Client: What is the target?

Consultant: It is a LysR substrate-binding domain-containing protein from Bacillota, possibly just one domain of it. The site spans several strands and their neighboring loops, mixing acidic and aromatic side chains.

Client: These are the sequences.

Target: MELKISEAFLDNGDIDLIFDGLTYKEDFNLILDKFMEIKGVRIINETVDEFSKACLLSNDKFEFVLAYSSDSFVWNYVYAIKRENHQLLKDLCRNFAEFI

Starting binder: SPPETLEEFIEYRKEHRPKGETAERLLKFLAKLGISEEEVRRVAAALNERFEPDELEALAEFVARWARRRGISERDIENVTNAILFIKDYLNAQ

A model of the two together, with the target as the first chain:
Amino acid sequence: MELKISEAFLDNGDIDLIFDGLTYKEDFNLILDKFMEIKGVRIINETVDEFSKACLLSNDKFEFVLAYSSDSFVWNYVYAIKRENHQLLKDLCRNFAEFI
Amino acid sequence: SPPETLEEFIEYRKEHRPKGETAERLLKFLAKLGISEEEVRRVAAALNERFEPDELEALAEFVARWARRRGISERDIENVTNAILFIKDYLNAQ
């Protein structure tokens, strides 16, 4: 199974990578498992609420956030902490996902 | 000030999300389920007659707890609570 990602542009020029069709909180675990299969990826911090879930992740090069939020209307998405690492994040996601 | 905690990073992203585009994504999703924008407006108006928008998150939490006790599936609960939270954001965007 190959996951699908599209880009969503924020007002400040940042970009979120949205996992199309993965709209439930339980889908977060599927995506997280895909990241954790990549060598060197580790969880730095996490938070869980009734309507949201997030992990701060890191590899040898950069930090990024995987998040689920029902009140953001994008559901499951990922972004690099620093804007300049966006392309590195896209390259990392290509291990398990296709961009559309 | 720049975000430093995970919670602050998440809140910062949400504050910069274009509200119209986010609502459009959800309305397109609901349309796939057969729910029209006109129906969303009617439900939002009905809810706003009884609740202020800032009360809708507490309502969603109550609905979730009530539904769990009755054995309703987590996916069905999530569909309902996401709809309530969408209505909150829709009303705040008016």
């Amino acid at each position: 199974m190959e996951l699908k990602i599209s880009e969503a542009f924020l007002d400040n020029g940042d970009i979120d990578l949205i996992f199309d069709g993965l709209t439930y909180k339980e889908d977060f675990n599927l995506i997280l498992d895909k990241f954790m299969e990549i060598k060197g990826v580790r969880i730095i911090n996490e938070t869980v609420d009734e309507f949201s879930k997030a992990c701060l992740l890191s590899n040898d090069k950069f930090e990024f956030v995987l998040a689920y939020s029902s009140d953001s209307f994008v559901w499951n998405y990922v972004y690099a902490i620093k804007r300049e690492n966006h392309q590195l994040l896209k390259d990392l996601c290509r291990n398990f996902a296709e961009f559309i | 000030s720049p975000p430093e905690t995970l919670e602050e990073f998440i809140e910062y992203r949400k504050e910069h999300r274009p509200k119209g585009e986010t609502a459009e994504r959800l309305l397109k999703f609901l349309a796939k389920l057969g729910i029209s924008e006109e129906e969303v407006r009617r439900v939002a108006a009905a809810l706003n007659e009884r609740f202020e928008p800032d009360e809708l998150e507490a309502l969603a939490e109550f609905v979730a707890r009530w539904a769990r006790r009755r054995g309703i599936s987590e996916r069905d609960i999530e569909n309902v609570t996401n709809a309530i939270l969408f209505i909150k954001d829709y009303l705040n965007a008016q």

How do they meet?

Consultant: The binder's first helix lies along the strands, near target L10, D14, D16 and A54. Its second and fifth helices face the target loop from S70 to W75, and the fifth also reaches target Y24. All structures and binding effects here are computed, and none is measured. Each round makes substitutions in the template, the best binder so far, and is compared with it.

Client: The first round is R13->H with A46->E. What do those residues touch?

Consultant: Binder R13 forms salt bridges with target D14 and D16 and rests against L10 and Y79, while binder A46 has no steady partner. The result is a large predicted loss, with no reliable placement of the binder. Histidine is shorter and mostly neutral, so it probably cannot serve those aspartates.

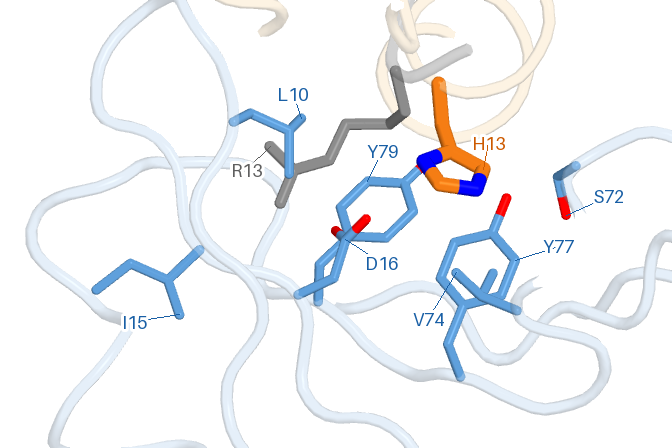
R13->H overlaid on the template's pose near target L10, D16 and Y79, with the old side chain gray, the new one orange and target residues blue. Throughout, dashed lines are the polar contacts of just the one model drawn; the text goes by what most predictions agree on, which may be fewer bonds.

Client: What about E57->V and N82->A? E57 lies against target F51, and N82 hydrogen-bonds to target S70.

Consultant: Predicted binding is stronger, and this becomes the template. V57 only grazes target F51, while A82 sits against target S70 and F73. A small nonpolar group may suit that aromatic neighbor, though either substitution could be responsible.

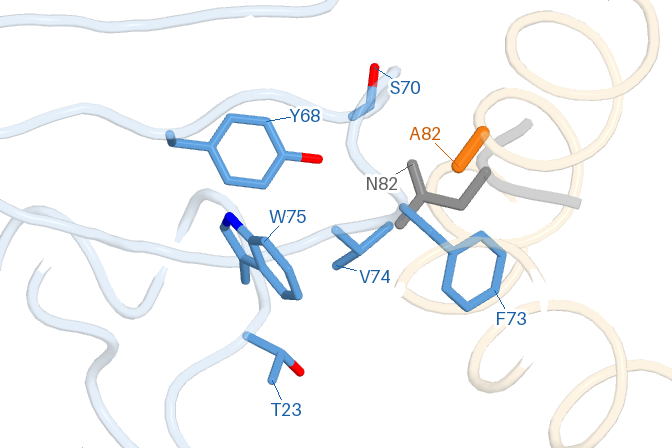
N82->A beside target S70 and F73.

Client: Next come H16->R and A82->N. H16 touches target L10 and N12 and shares a backbone hydrogen bond with D11; A82 meets target S70 and F73.

Consultant: This pair is predicted to bind far worse. No dependable pose emerges, so there are no new contacts to explain why.

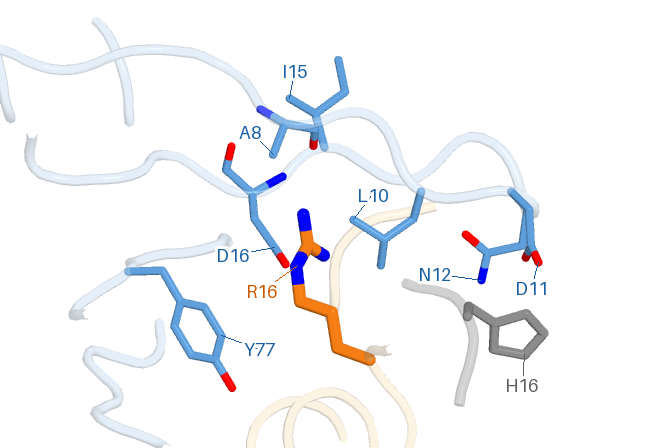
H16->R overlaid on the template's pose near target L10, D11 and N12.

Client: Suppose R13->H and H16->R come with E49->A. R13 pairs with target D14 and D16, H16 sits by target D11, and E49 has no regular contact.

Consultant: The predicted effect is strongly negative, and the binder's position is uncertain. Losing the R13 salt bridges is again a plausible cause, although it isn't isolated.

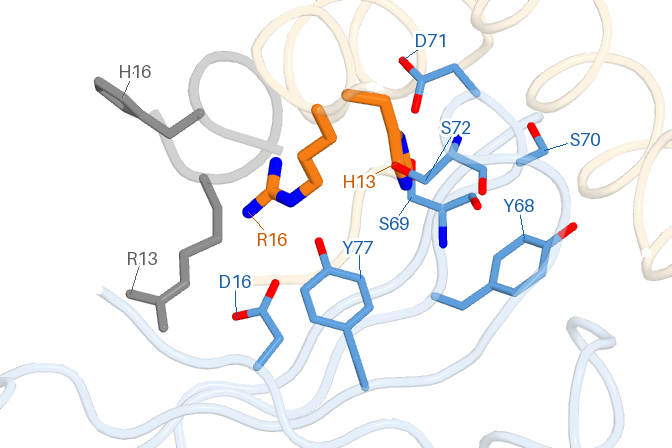
R13->H and H16->R overlaid on the template's pose, with target D16, D71 and Y77.

Client: And F9->M with H16->R? F9 leans on target I81, and H16 on target L10 and N12.

Consultant: Predicted binding is much weaker. Yet M9 still meets target I81, and R16 keeps the histidine's partners. Binder Y12 and R17 lose hydrogen bonds to target N12 and S72, respectively, but the contacts hardly explain so large a drop.

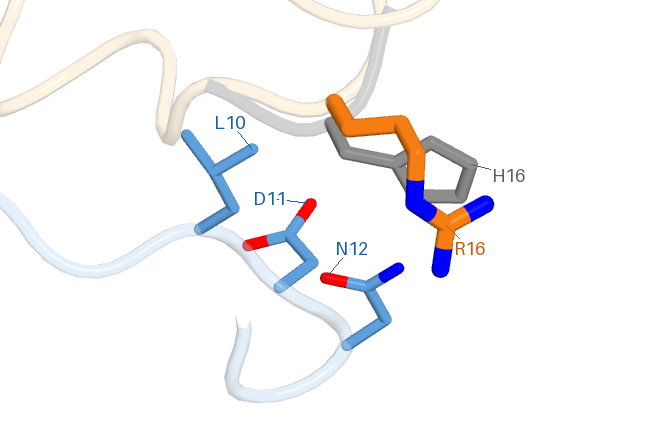
H16->R with target L10, D11 and N12.

Client: How about L6->I and E78->R? L6 nestles among target T47, A54 and V65. E78 hydrogen-bonds to target Y68 and the K25 backbone.

Consultant: Together they are expected to reduce affinity sharply, and the pose is unresolved. Isoleucine branches nearer the backbone and may fit poorly, while arginine would put positive charge beside a target lysine.

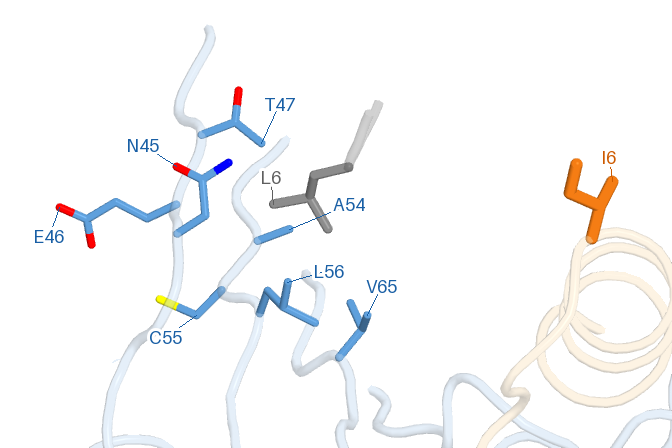
L6->I overlaid on the template's pose near target T47, A54 and V65.

Client: Now R13->H with A82->N, replacing the partner of target D14 and D16 and the alanine against target F73.

Consultant: That gives a large predicted loss, without a trustworthy pose. Every variant with H13 has fared this way, whatever accompanied it, which suggests the arginine matters.

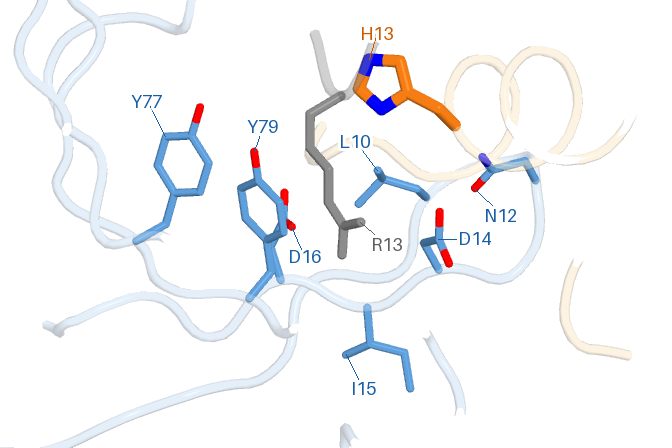
R13->H overlaid on the template's pose near target D14, D16 and Y79.

Client: What of P3->E and A83->V? P3 has no steady contact, and A83 just brushes target F73.

Consultant: The variant is predicted to bind worse. E3 only skims target N45 and E46, and V83 has no lasting partner. Binder R17 and T22 also lose target S72. Placing one glutamate near another may be unfavorable.

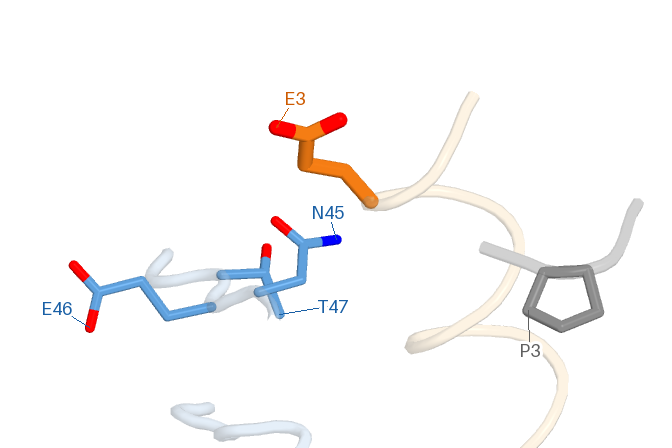
P3->E near target N45, E46 and T47, with the old binder overlaid on the new pose.

Client: Then E21->W and T22->Y. E21 rests on target W75, and T22 on target S72 and F73.

Consultant: The predicted effect is negative. W21 reaches target A8, I18 and V74, and Y22 keeps the threonine's partners. However, binder K14, F29 and A82 lose contacts with target D71, F73 and S70, respectively. The bulky rings may nudge that loop away from the rest of the binder.

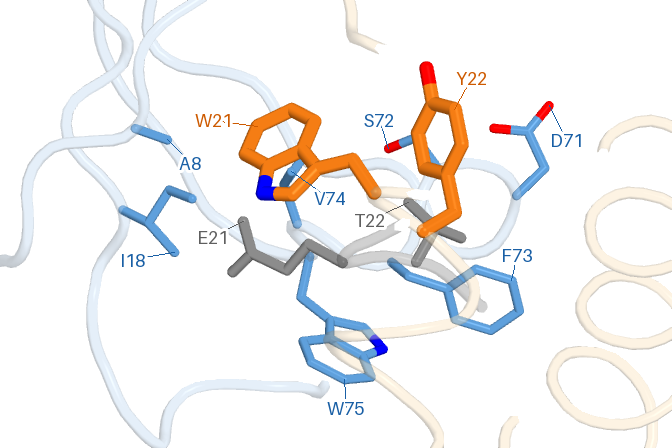
T22->Y and E21->W among target A8, I18, S72, F73 and V74.

Client: Consider E7->L, T81->Y and A82->W. E7 hydrogen-bonds to target T47, T81 touches target F51, and A82 lies by target S70 and F73.

Consultant: Predicted binding is far weaker, and the placement is doubtful. Leucine cannot make the glutamate's hydrogen bond, and adjacent large rings probably crowd the target loop.

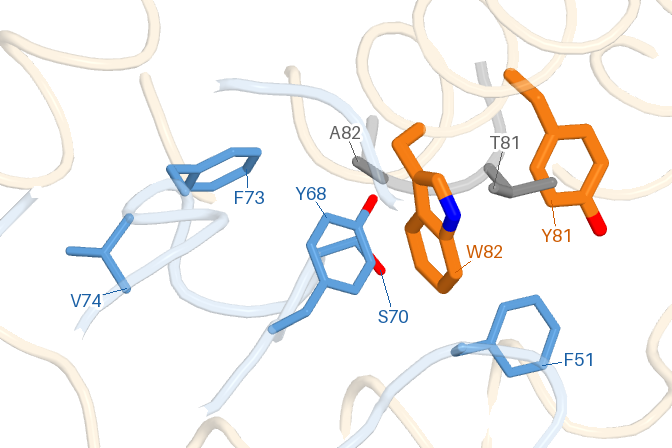
A82->W and T81->Y near target F51, S70 and F73.

Client: What happens with R17->D, R25->H and L85->D? R17 bonds to target D16 and S72, R25 lies on target F73 and W75, and L85 meets target F51 and D71.

Consultant: They are expected to reduce affinity greatly, and no convincing complex forms. Both new aspartates would face target aspartates, so repulsion is a likely contributor.

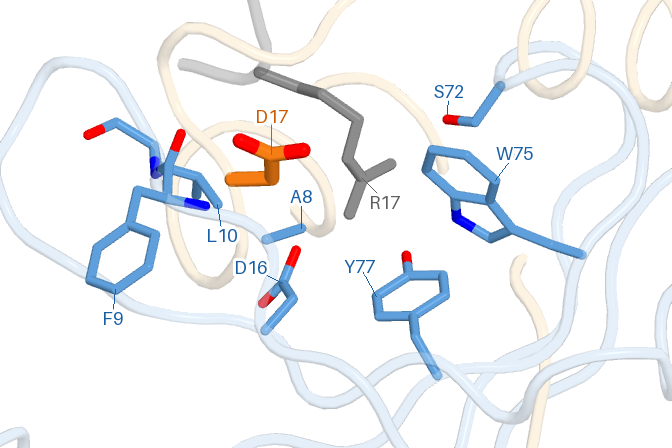
R17->D overlaid on the template's pose near target D16 and S72.

Client: And F9->Y with A82->N? F9 touches target I81, and A82 touches target S70 and F73.

Consultant: This is a predicted loss. Y9 keeps target I81 and adds a backbone hydrogen bond to target Y79, but N82 makes only glancing contacts around target S70 and F73. A polar group without a firm partner may be costly, though the two effects can't be separated.

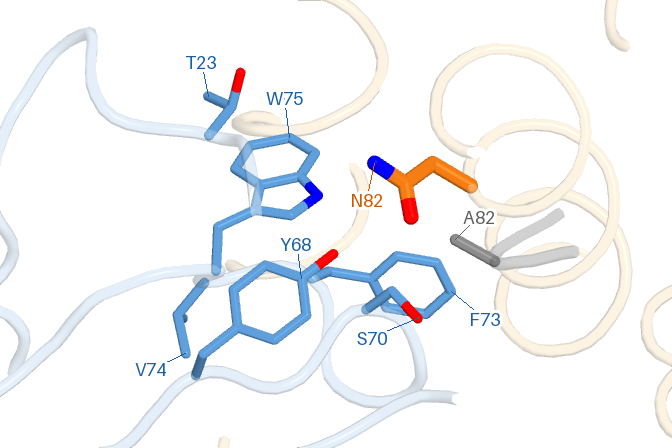
A82->N near target Y68, S70 and F73.

Client: Next are I10->A, L56->K and L85->F. I10 sits against target A54, L56 has no steady partner, and L85 contacts target F51 and D71.

Consultant: The trio brings a large predicted gain and becomes the template. A10 lightly touches target Y77 and Y79, while K56 and F85 make no steady target contact. Elsewhere, binder F9 gains target Y79, R25 gains target I18, and R17 now bonds to the target S72 backbone. A smaller residue at 10 might let the helix settle differently, but no substitution can be credited alone.

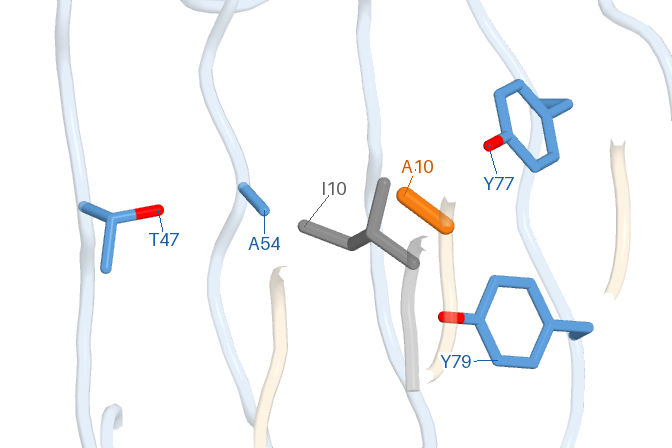
I10->A near target A54, Y77 and Y79.

Client: How do H16->K and L26->A fare? H16 now hydrogen-bonds to target D11 in addition to their backbone link, and L26 lies across target F73 and W75.

Consultant: The design is predicted to bind much worse. K16 keeps the backbone link but lacks the additional bond, and A26 reaches target F73 but not W75. Reduced cover of the aromatic loop and poorer pairing with D11 could both contribute.

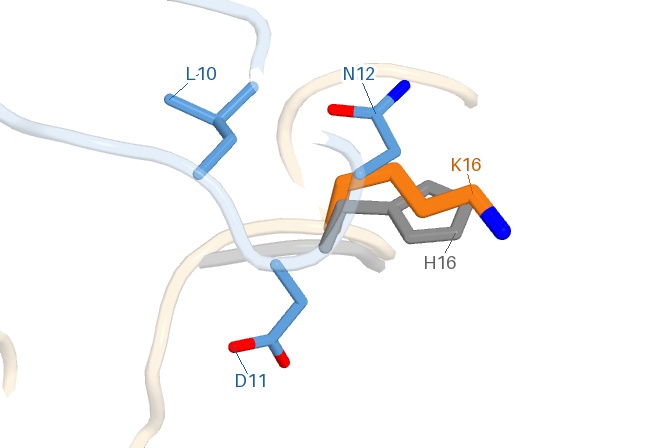
H16->K with target L10, D11 and N12.

Client: What about R17->M, F29->S and N79->E? R17 pairs with target D16, F29 rests on target W75, and N79 hydrogen-bonds to target W75 and the T23 backbone.

Consultant: The predicted effect is strongly negative, with no settled pose. Methionine cannot form a salt bridge, serine offers little surface to tryptophan, and glutamate cannot donate hydrogen bonds as asparagine does. Any of these might matter.

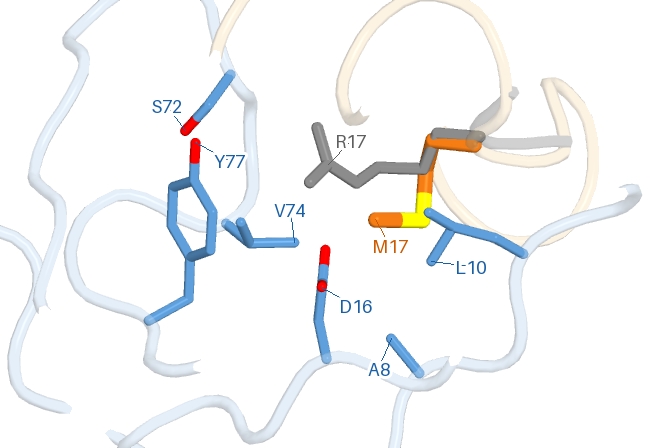
R17->M near target D16, S72 and V74.

Client: Take F29->N, N79->S and F86->W. F29 and N79 both touch target W75, and F86 lies against target F73.

Consultant: Predicted binding is again far weaker, and the arrangement is uncertain. Smaller polar residues probably leave target W75 poorly covered, and tryptophan may be too large beside target F73.

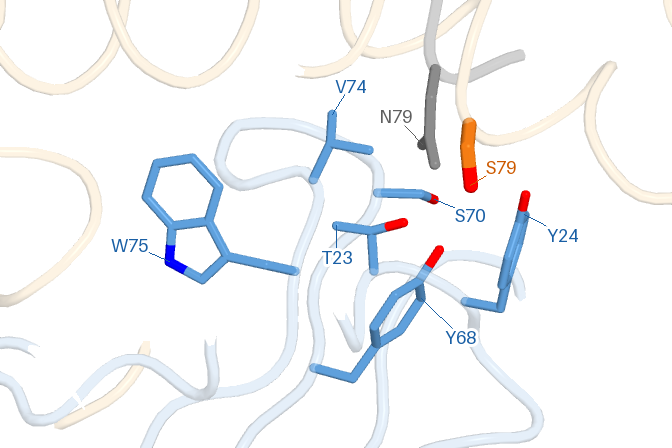
N79->S near target T23, Y24 and W75.

Client: And R75->N with A83->F? R75 leans on target Y24, while A83 grazes target F73.

Consultant: Expect a large predicted loss. N75 has no steady partner, and F83 meets target T23, Y24 and V74 in a shifted pose. Binder R17 loses target S72 and V74, and binder L26 loses target F73. The added ring may act as a wedge.

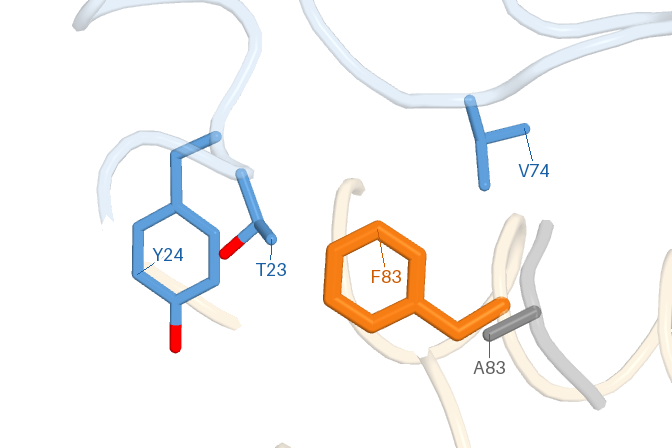
A83->F near target T23, Y24 and V74, with the old binder overlaid on the new pose.

Client: What do H16->R and A82->N do on this template? H16 hydrogen-bonds to target D11, and A82 touches target F73.

Consultant: Here they are expected to enhance affinity, and the variant becomes the template. R16 forms a salt bridge with target D11, and N82 hydrogen-bonds to the target S70 backbone. The same pair gave a large predicted loss before I10->A, L56->K and L85->F. Those substitutions may have positioned the binder so that these polar groups find partners.

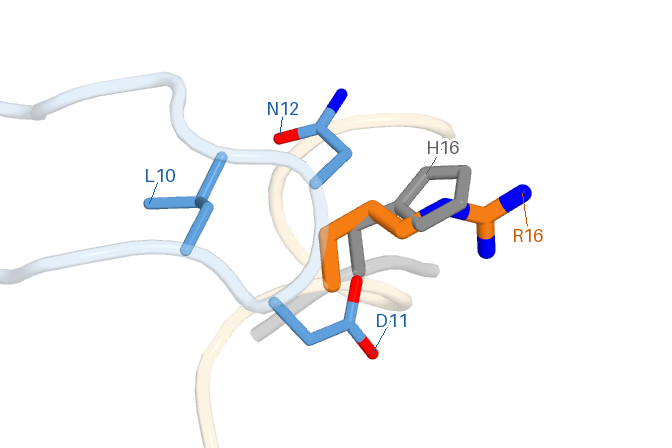
H16->R beside target L10, D11 and N12.

Client: Then R17->S and R25->N. R17 bonds to target D16 and the S72 backbone, and R25 lies against target I18.

Consultant: This is predicted to bind far worse, with no credible pose. Both replacements are short and neutral, so they probably cannot reach the same partners.

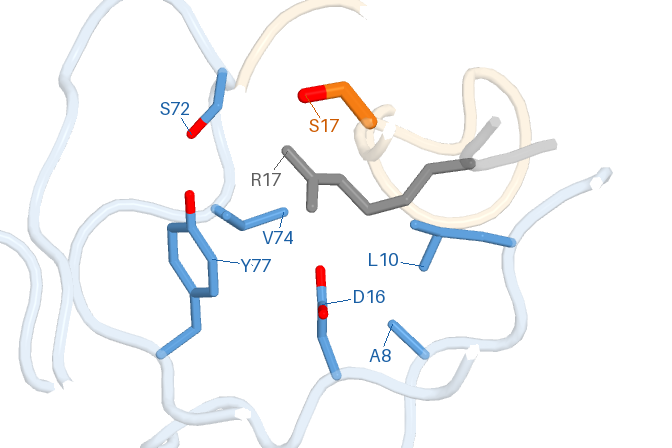
R17->S near target D16, S72 and V74.

Client: Which design is best overall?

Consultant: The template from round 18, with a confidently modelled interface and much stronger predicted binding than the start. It carries I10->A, H16->R, L56->K, E57->V and L85->F, and position 82 is back to asparagine.

Final binder: SPPETLEEFAEYRKERRPKGETAERLLKFLAKLGISEEEVRRVAAALNERFEPDEKVALAEFVARWARRRGISERDIENVTNAIFFIKDYLNAQ

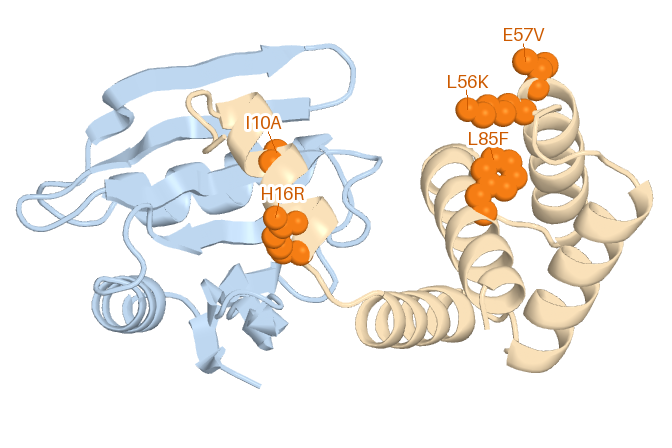
The final complex, with the target pale blue, the binder pale orange and side chains differing from the start as orange spheres.

Client: So what does this target want from a binder?

Consultant: The predictions favor long, positive side chains facing its aspartates: binder R13 for target D14 and D16, R17 for target D16, and K14 for target D71. Arginine at binder 16 can pair with target D11, but was favored only with N82 on the later template.

They also favor nonpolar cover, from binder L26, F29 and F86 over target F73 and W75, and from binder L6 against target A54 and V65. Binder N79 and N82 supply compact hydrogen-bonding groups for the target T23 and S70 backbones.

Because substitutions always came in groups, advice on single positions is an inference. The predictions argue against replacing R13 or R17, putting acids opposite the target's aspartates, shrinking the residues around target W75, or adding bulky rings at binder positions 21, 22 and 81 to 83.